# Shaping an antibody Fv against an antibiotic biosynthesis monooxygenase

Target, an antibiotic biosynthesis monooxygenase from Pseudomonadota: MEVLGEQGAEGRKAFYIQIEALPGKEEAVLQMLRDINACVEQEPATGPWFAVRFGPSSFAIFEAFPDLAGRQAHVEGGGGVIFRDIERMNAILAYPAQVHRADVLISKDYFSYAFN

Starting Fv: VH: QVQLVQSGAEVKKPGASVKVSCKASGYTFTDYNINWMRQAPGQGLEWMGWIFPKPDVRKYADKFQGRVTFTLDTSISTAYMELSRLRSDDTAVYYCARIDKNPFALDYWGQGTLVTVSS VL: DVVMTQSPLSLPVTLGQPASISCRSSQSLVGSDGVLVLHWYLQKPGQSPQLLIYKASNRFSGVPDRFSGSGSGTDFTLKISRVEAEDVGVYYCMQSLKSPYTFGQGTKLEIK

The site centers on a target helix carrying D35, A38, C39, E41 and Q42, and the following loop around P44. Binder residues carry H: (heavy chain) or L: (light chain), numbered sequentially along each; target residues have no prefix. Initially, H:F52, H:P55 and H:K101 lie against the helix, H:F104 spans Q42 and P44, and L:S32, L:V37 and L:L97 meet the loop.

All structures and binding effects here are inferred by computation rather than observed. Each design is built on the current lead, the best so far, and compared with it.

## The helix face and the D67 edge

What do H:P55V and L:K98R do to the starting Fv?

Prediction: Predicted binding is about the same, so the start remains the current lead. Arginine keeps lysine's positive charge, its salt bridge to D67 and its contact with A69. Valine retains D35 but loses proline's contacts with A38 and C39. Elsewhere, H:K59 gains a hydrogen bond to the E76 backbone.

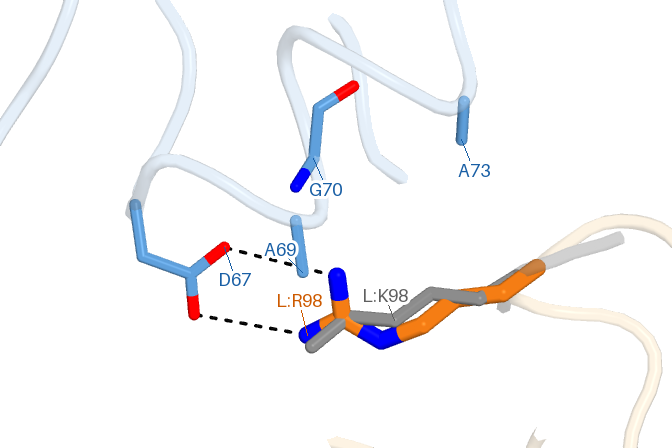
L:K98R near D67 and A69, with the old side chain gray, the new one orange and target residues blue. Each close-up shows one of several predicted models, with close polar atoms joined by dashes; some don't hold up in repeat predictions, and the text doesn't count them.

How does H:P55S fare with H:D100R?

Prediction: This design is predicted to bind far worse. In the current lead, proline rests on D35, A38 and C39, while H:D100 only grazes Q42. The variant cannot be placed reliably on the target, so contacts cannot explain the loss.

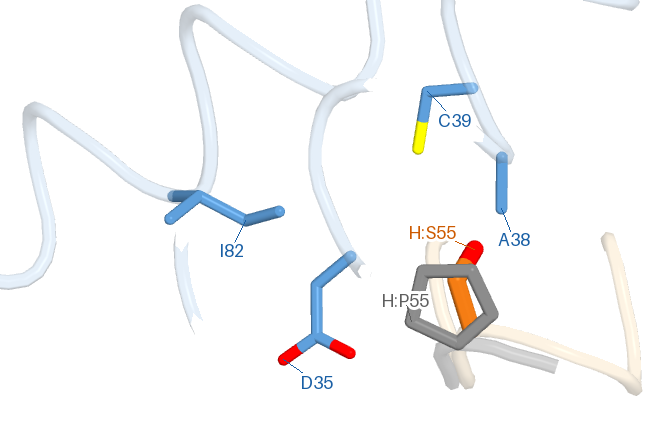
H:P55S with D35, A38, C39 and I82.

What follows from H:V57Y and H:F104L?

Prediction: The pair is expected to reduce affinity sharply, and no dependable bound structure emerges. Tyrosine might be too large where valine skims C39, G78, V81 and I82, or leucine might poorly replace the ring covering Q42 and P44.

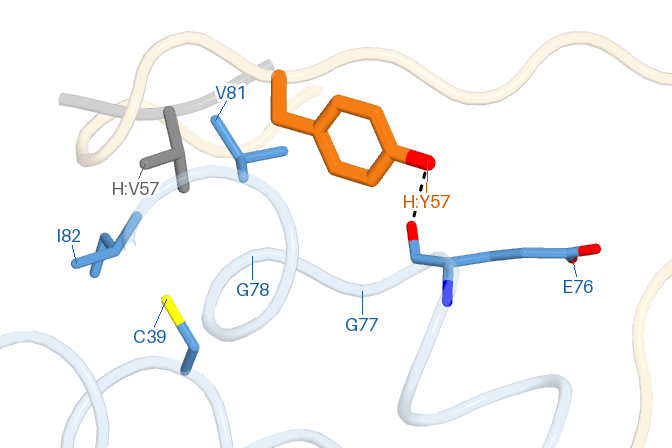
H:V57Y with C39, G78, V81 and I82.

And if H:F104L accompanies H:F52E?

Prediction: Predicted binding is much weaker, with the placement again uncertain. Two aromatic rings disappear, and a charge replaces the one lying on A38, C39 and Q42. Sharing two large losses makes H:F104L suspect, though it is not isolated.

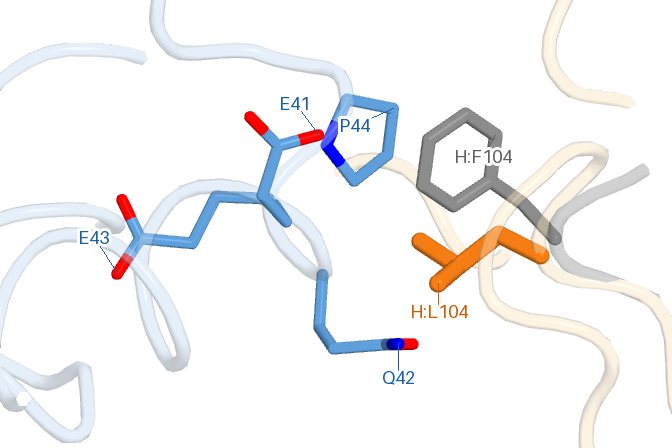
H:F104L laid onto the earlier design's pose, beside Q42, E43 and P44.

## Around Q42 and the P44 loop

What happens with H:I99Y and L:K98L?

Prediction: Predicted binding is much stronger, and this design becomes the current lead. Isoleucine hardly reaches Q42, whereas the longer tyrosine lies against it and hydrogen-bonds to its backbone. L:L98 keeps the A69 contact but gives up the D67 salt bridge. The tyrosine offers a plausible explanation, but either substitution could contribute.

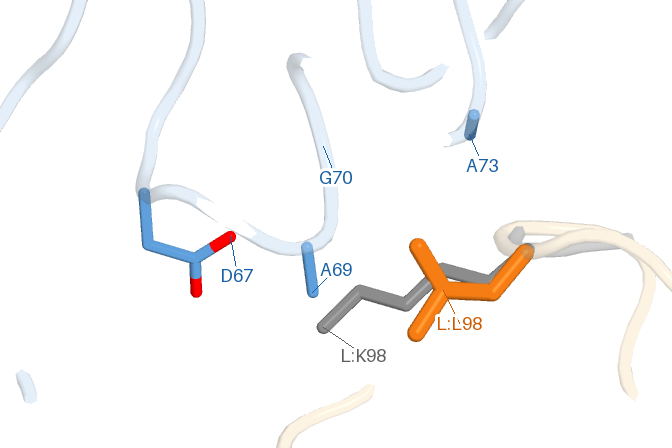
L:K98L near D67, A69 and A73.

How do H:K101H and H:F104M compare?

Prediction: Together they are expected to reduce affinity greatly. In the current lead, H:K101 forms a salt bridge with E41; histidine, shorter and mostly neutral, touches only Q42. Methionine keeps phenylalanine's contact with P44 but loses Q42. Both changes appear to loosen the hold on the helix end.

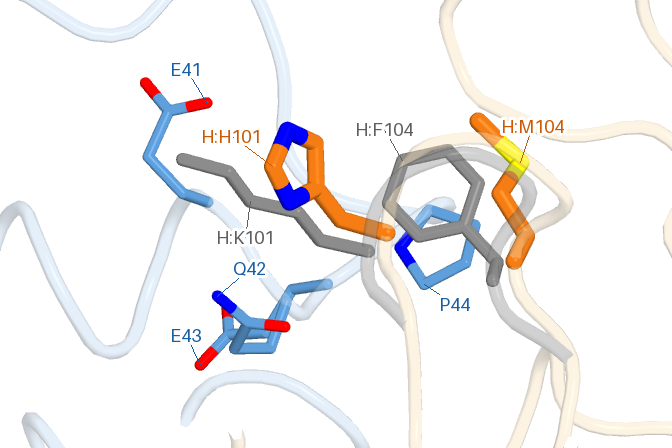
H:F104M and H:K101H beside E41, Q42 and P44.

What is the effect of H:N33D with L:S32G?

Prediction: The design is predicted to bind worse. Aspartate, like asparagine, only brushes Q42. Glycine preserves the backbone-to-backbone hydrogen bond with P44, but loses serine's side-chain bonds to the P44 and T46 backbones and its packing along A45, T46 and G47.

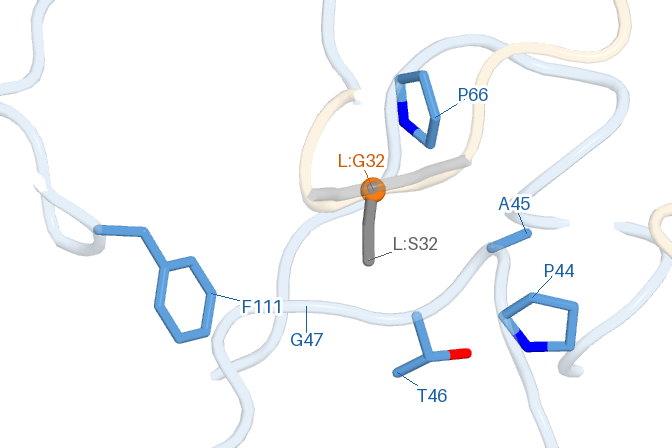
L:S32G beside P44, A45, T46 and G47.

What if L:S32G is paired with H:P55V instead?

Prediction: Expected affinity is essentially unchanged, and the current lead stays. Glycine sheds the same loop contacts, while valine keeps D35 and loses C39 and I82. Since glycine is tolerated here, H:N33D is the likelier cause of the preceding loss.

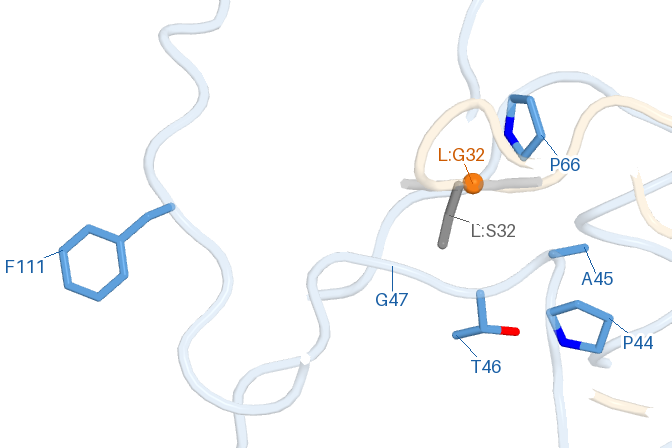
L:S32G with the target stretch from P44 to G47.

Where does H:N33D with L:D33M leave binding?

Prediction: Predicted binding is weaker. H:D33 still scarcely meets Q42, and L:M33 skims F111 and S112 where aspartate skimmed F111. These contacts explain little, but both designs containing H:N33D lose ground, perhaps because a negative charge suits the neighborhood of E41 and E43 poorly.

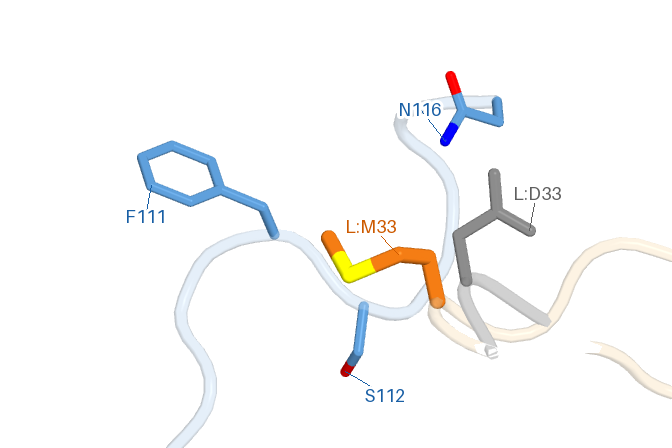
L:D33M near F111, S112 and N116.

What comes of H:N33M and L:S32V?

Prediction: The pair is expected to enhance affinity, and both enter the current lead. Flexible, uncharged methionine settles against Q42, which asparagine hardly reached. Valine cannot make serine's hydroxyl bonds, yet keeps the backbone bond to P44 and the packing from A45 to G47. Elsewhere, H:W50 meets G78 and H:K59 hydrogen-bonds to the E76 backbone, so the gain may have several sources.

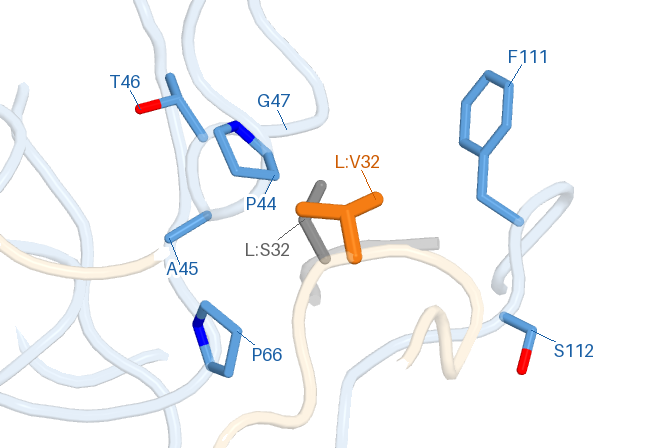
L:S32V beside P44, A45, T46 and G47.

How does the interface respond to H:F104H and L:V32D?

Prediction: This combination is predicted to bind worse. Both positions keep their contacts, and histidine adds a hydrogen bond to the Q42 backbone, although H:K59 loses E76. Stripping water from the more polar side chains may cost more than the new bond returns.

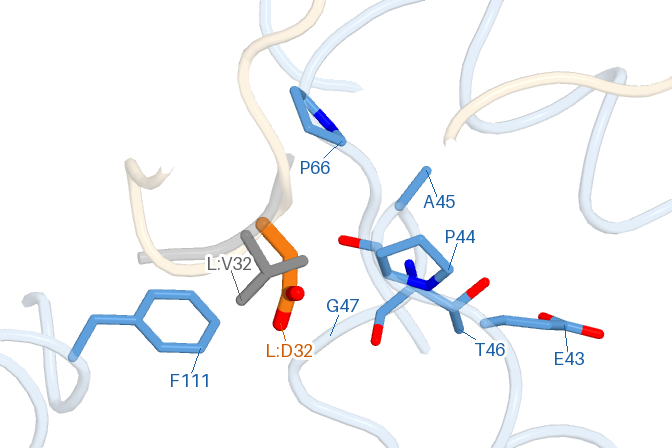
L:V32D among E43, P44, T46 and G47.

## The CDR-H2 surface and light-chain loops

What do H:V57I and L:V37N change?

Prediction: They are expected to reduce affinity. Isoleucine adds G78 to valine's contacts with V81 and I82, and asparagine still touches P44. No lost contact explains the result, though a polar amide may suit the nonpolar ring of P44 less well than valine does.

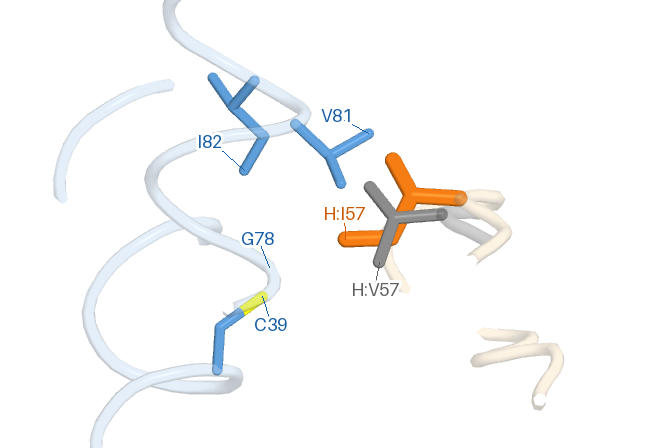
H:V57I near C39, G78, V81 and I82.

What about H:P55R with L:V30I?

Prediction: Predicted binding is far weaker. Arginine forms a salt bridge with D35 but loses proline's C39 contact, and the H:K59 bond to E76 disappears. L:I30 grazes P66, where valine had no consistent partner. An exposed salt bridge may be too little return for fitting a long side chain here, although the two effects cannot be separated.

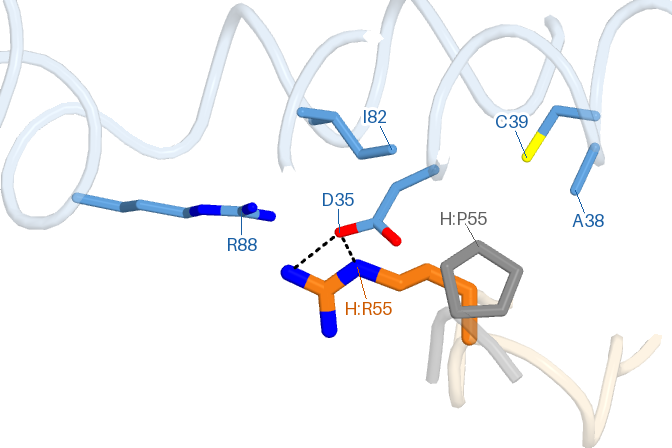
H:P55R with D35, A38 and C39.

How do L:G31N and L:S96N fare?

Prediction: The design is predicted to bind much worse. Where glycine made only glancing contact, L:N31 presses on P44 and bonds to its backbone. However, neighboring L:V32 loses its own P44 bond and its packing on A45 and T46. L:N96, like serine, remains marginal at P44. Glycine may permit a loop shape that asparagine disturbs.

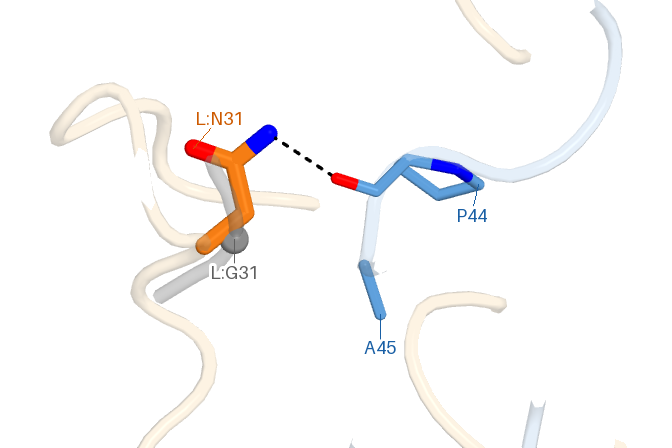
L:G31N beside P44 and A45.

What results from H:K59L and L:L98A?

Prediction: Predicted binding is stronger, making this the current lead. H:L59 gives up lysine's bond to E76 and only skims E76 and V81, while alanine leaves A69 and just reaches A73. Elsewhere, H:P55 trades C39 for A38, H:V57 gains C39, H:F104 gains E43 and L:L97 loses P44. The substituted residues' contacts do not explain the gain; shorter side chains at the rim may let the center settle differently.

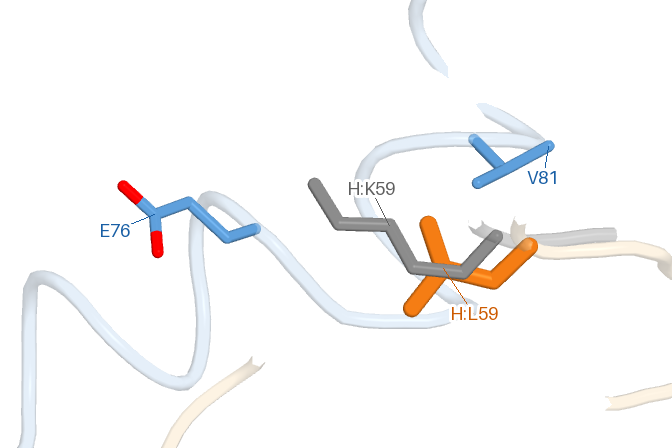
H:K59L near E76 and V81.

What is the effect of H:P55N and H:Y99L?

Prediction: They are expected to reduce affinity, so neither is kept. Asparagine bonds to the D35 backbone but loses proline's A38 contact. Leucine, lacking tyrosine's reach and hydroxyl, forfeits both the packing and the backbone bond at Q42. This fits a role for tyrosine without isolating it.

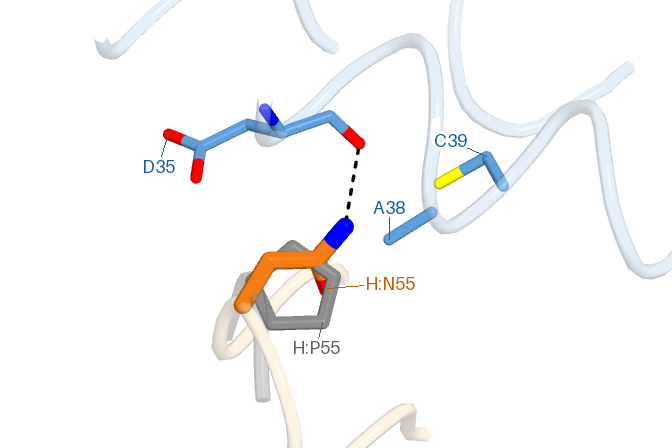
H:P55N beside D35, A38 and C39.

## The whole interface

The best design carries H:N33M, H:K59L, H:I99Y, L:S32V and L:K98A. It is predicted to bind far better than the start, with a confidently modelled interface.

Its sequence: VH: QVQLVQSGAEVKKPGASVKVSCKASGYTFTDYMINWMRQAPGQGLEWMGWIFPKPDVRLYADKFQGRVTFTLDTSISTAYMELSRLRSDDTAVYYCARYDKNPFALDYWGQGTLVTVSS VL: DVVMTQSPLSLPVTLGQPASISCRSSQSLVGVDGVLVLHWYLQKPGQSPQLLIYKASNRFSGVPDRFSGSGSGTDFTLKISRVEAEDVGVYYCMQSLASPYTFGQGTKLEIK

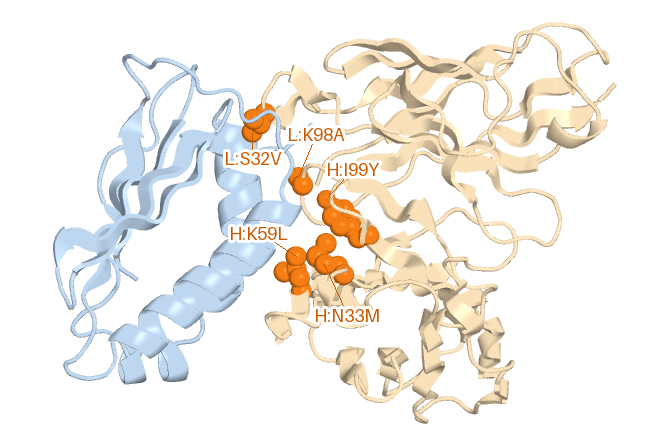
The final complex, with the target pale blue, the binder pale orange and side chains differing from the start as orange spheres.

The predictions favor surrounding Q42 with large side chains: methionine at H:33, phenylalanines at H:52 and H:104, a tyrosine at H:99 that reaches the target backbone, and a lysine at H:101 that also pairs with E41. Nonpolar H:W50, H:P55 and H:V57 extend the contact across the helix and toward G78, V81 and I82; valine is also tolerated at H:55.

At the P44 loop, they favor glycine at L:31, a small uncharged residue at L:32 whose backbone bonds to P44, and valine at L:37. The rim positions H:59 and L:98 need no charge.

Because substitutions come in pairs, individual warnings remain inferences. The predictions disfavor acidic residues at H:33, H:52 and L:32, replacing H:F104, enlarging H:V57, and adding a hydrogen bond or salt bridge at the expense of existing packing.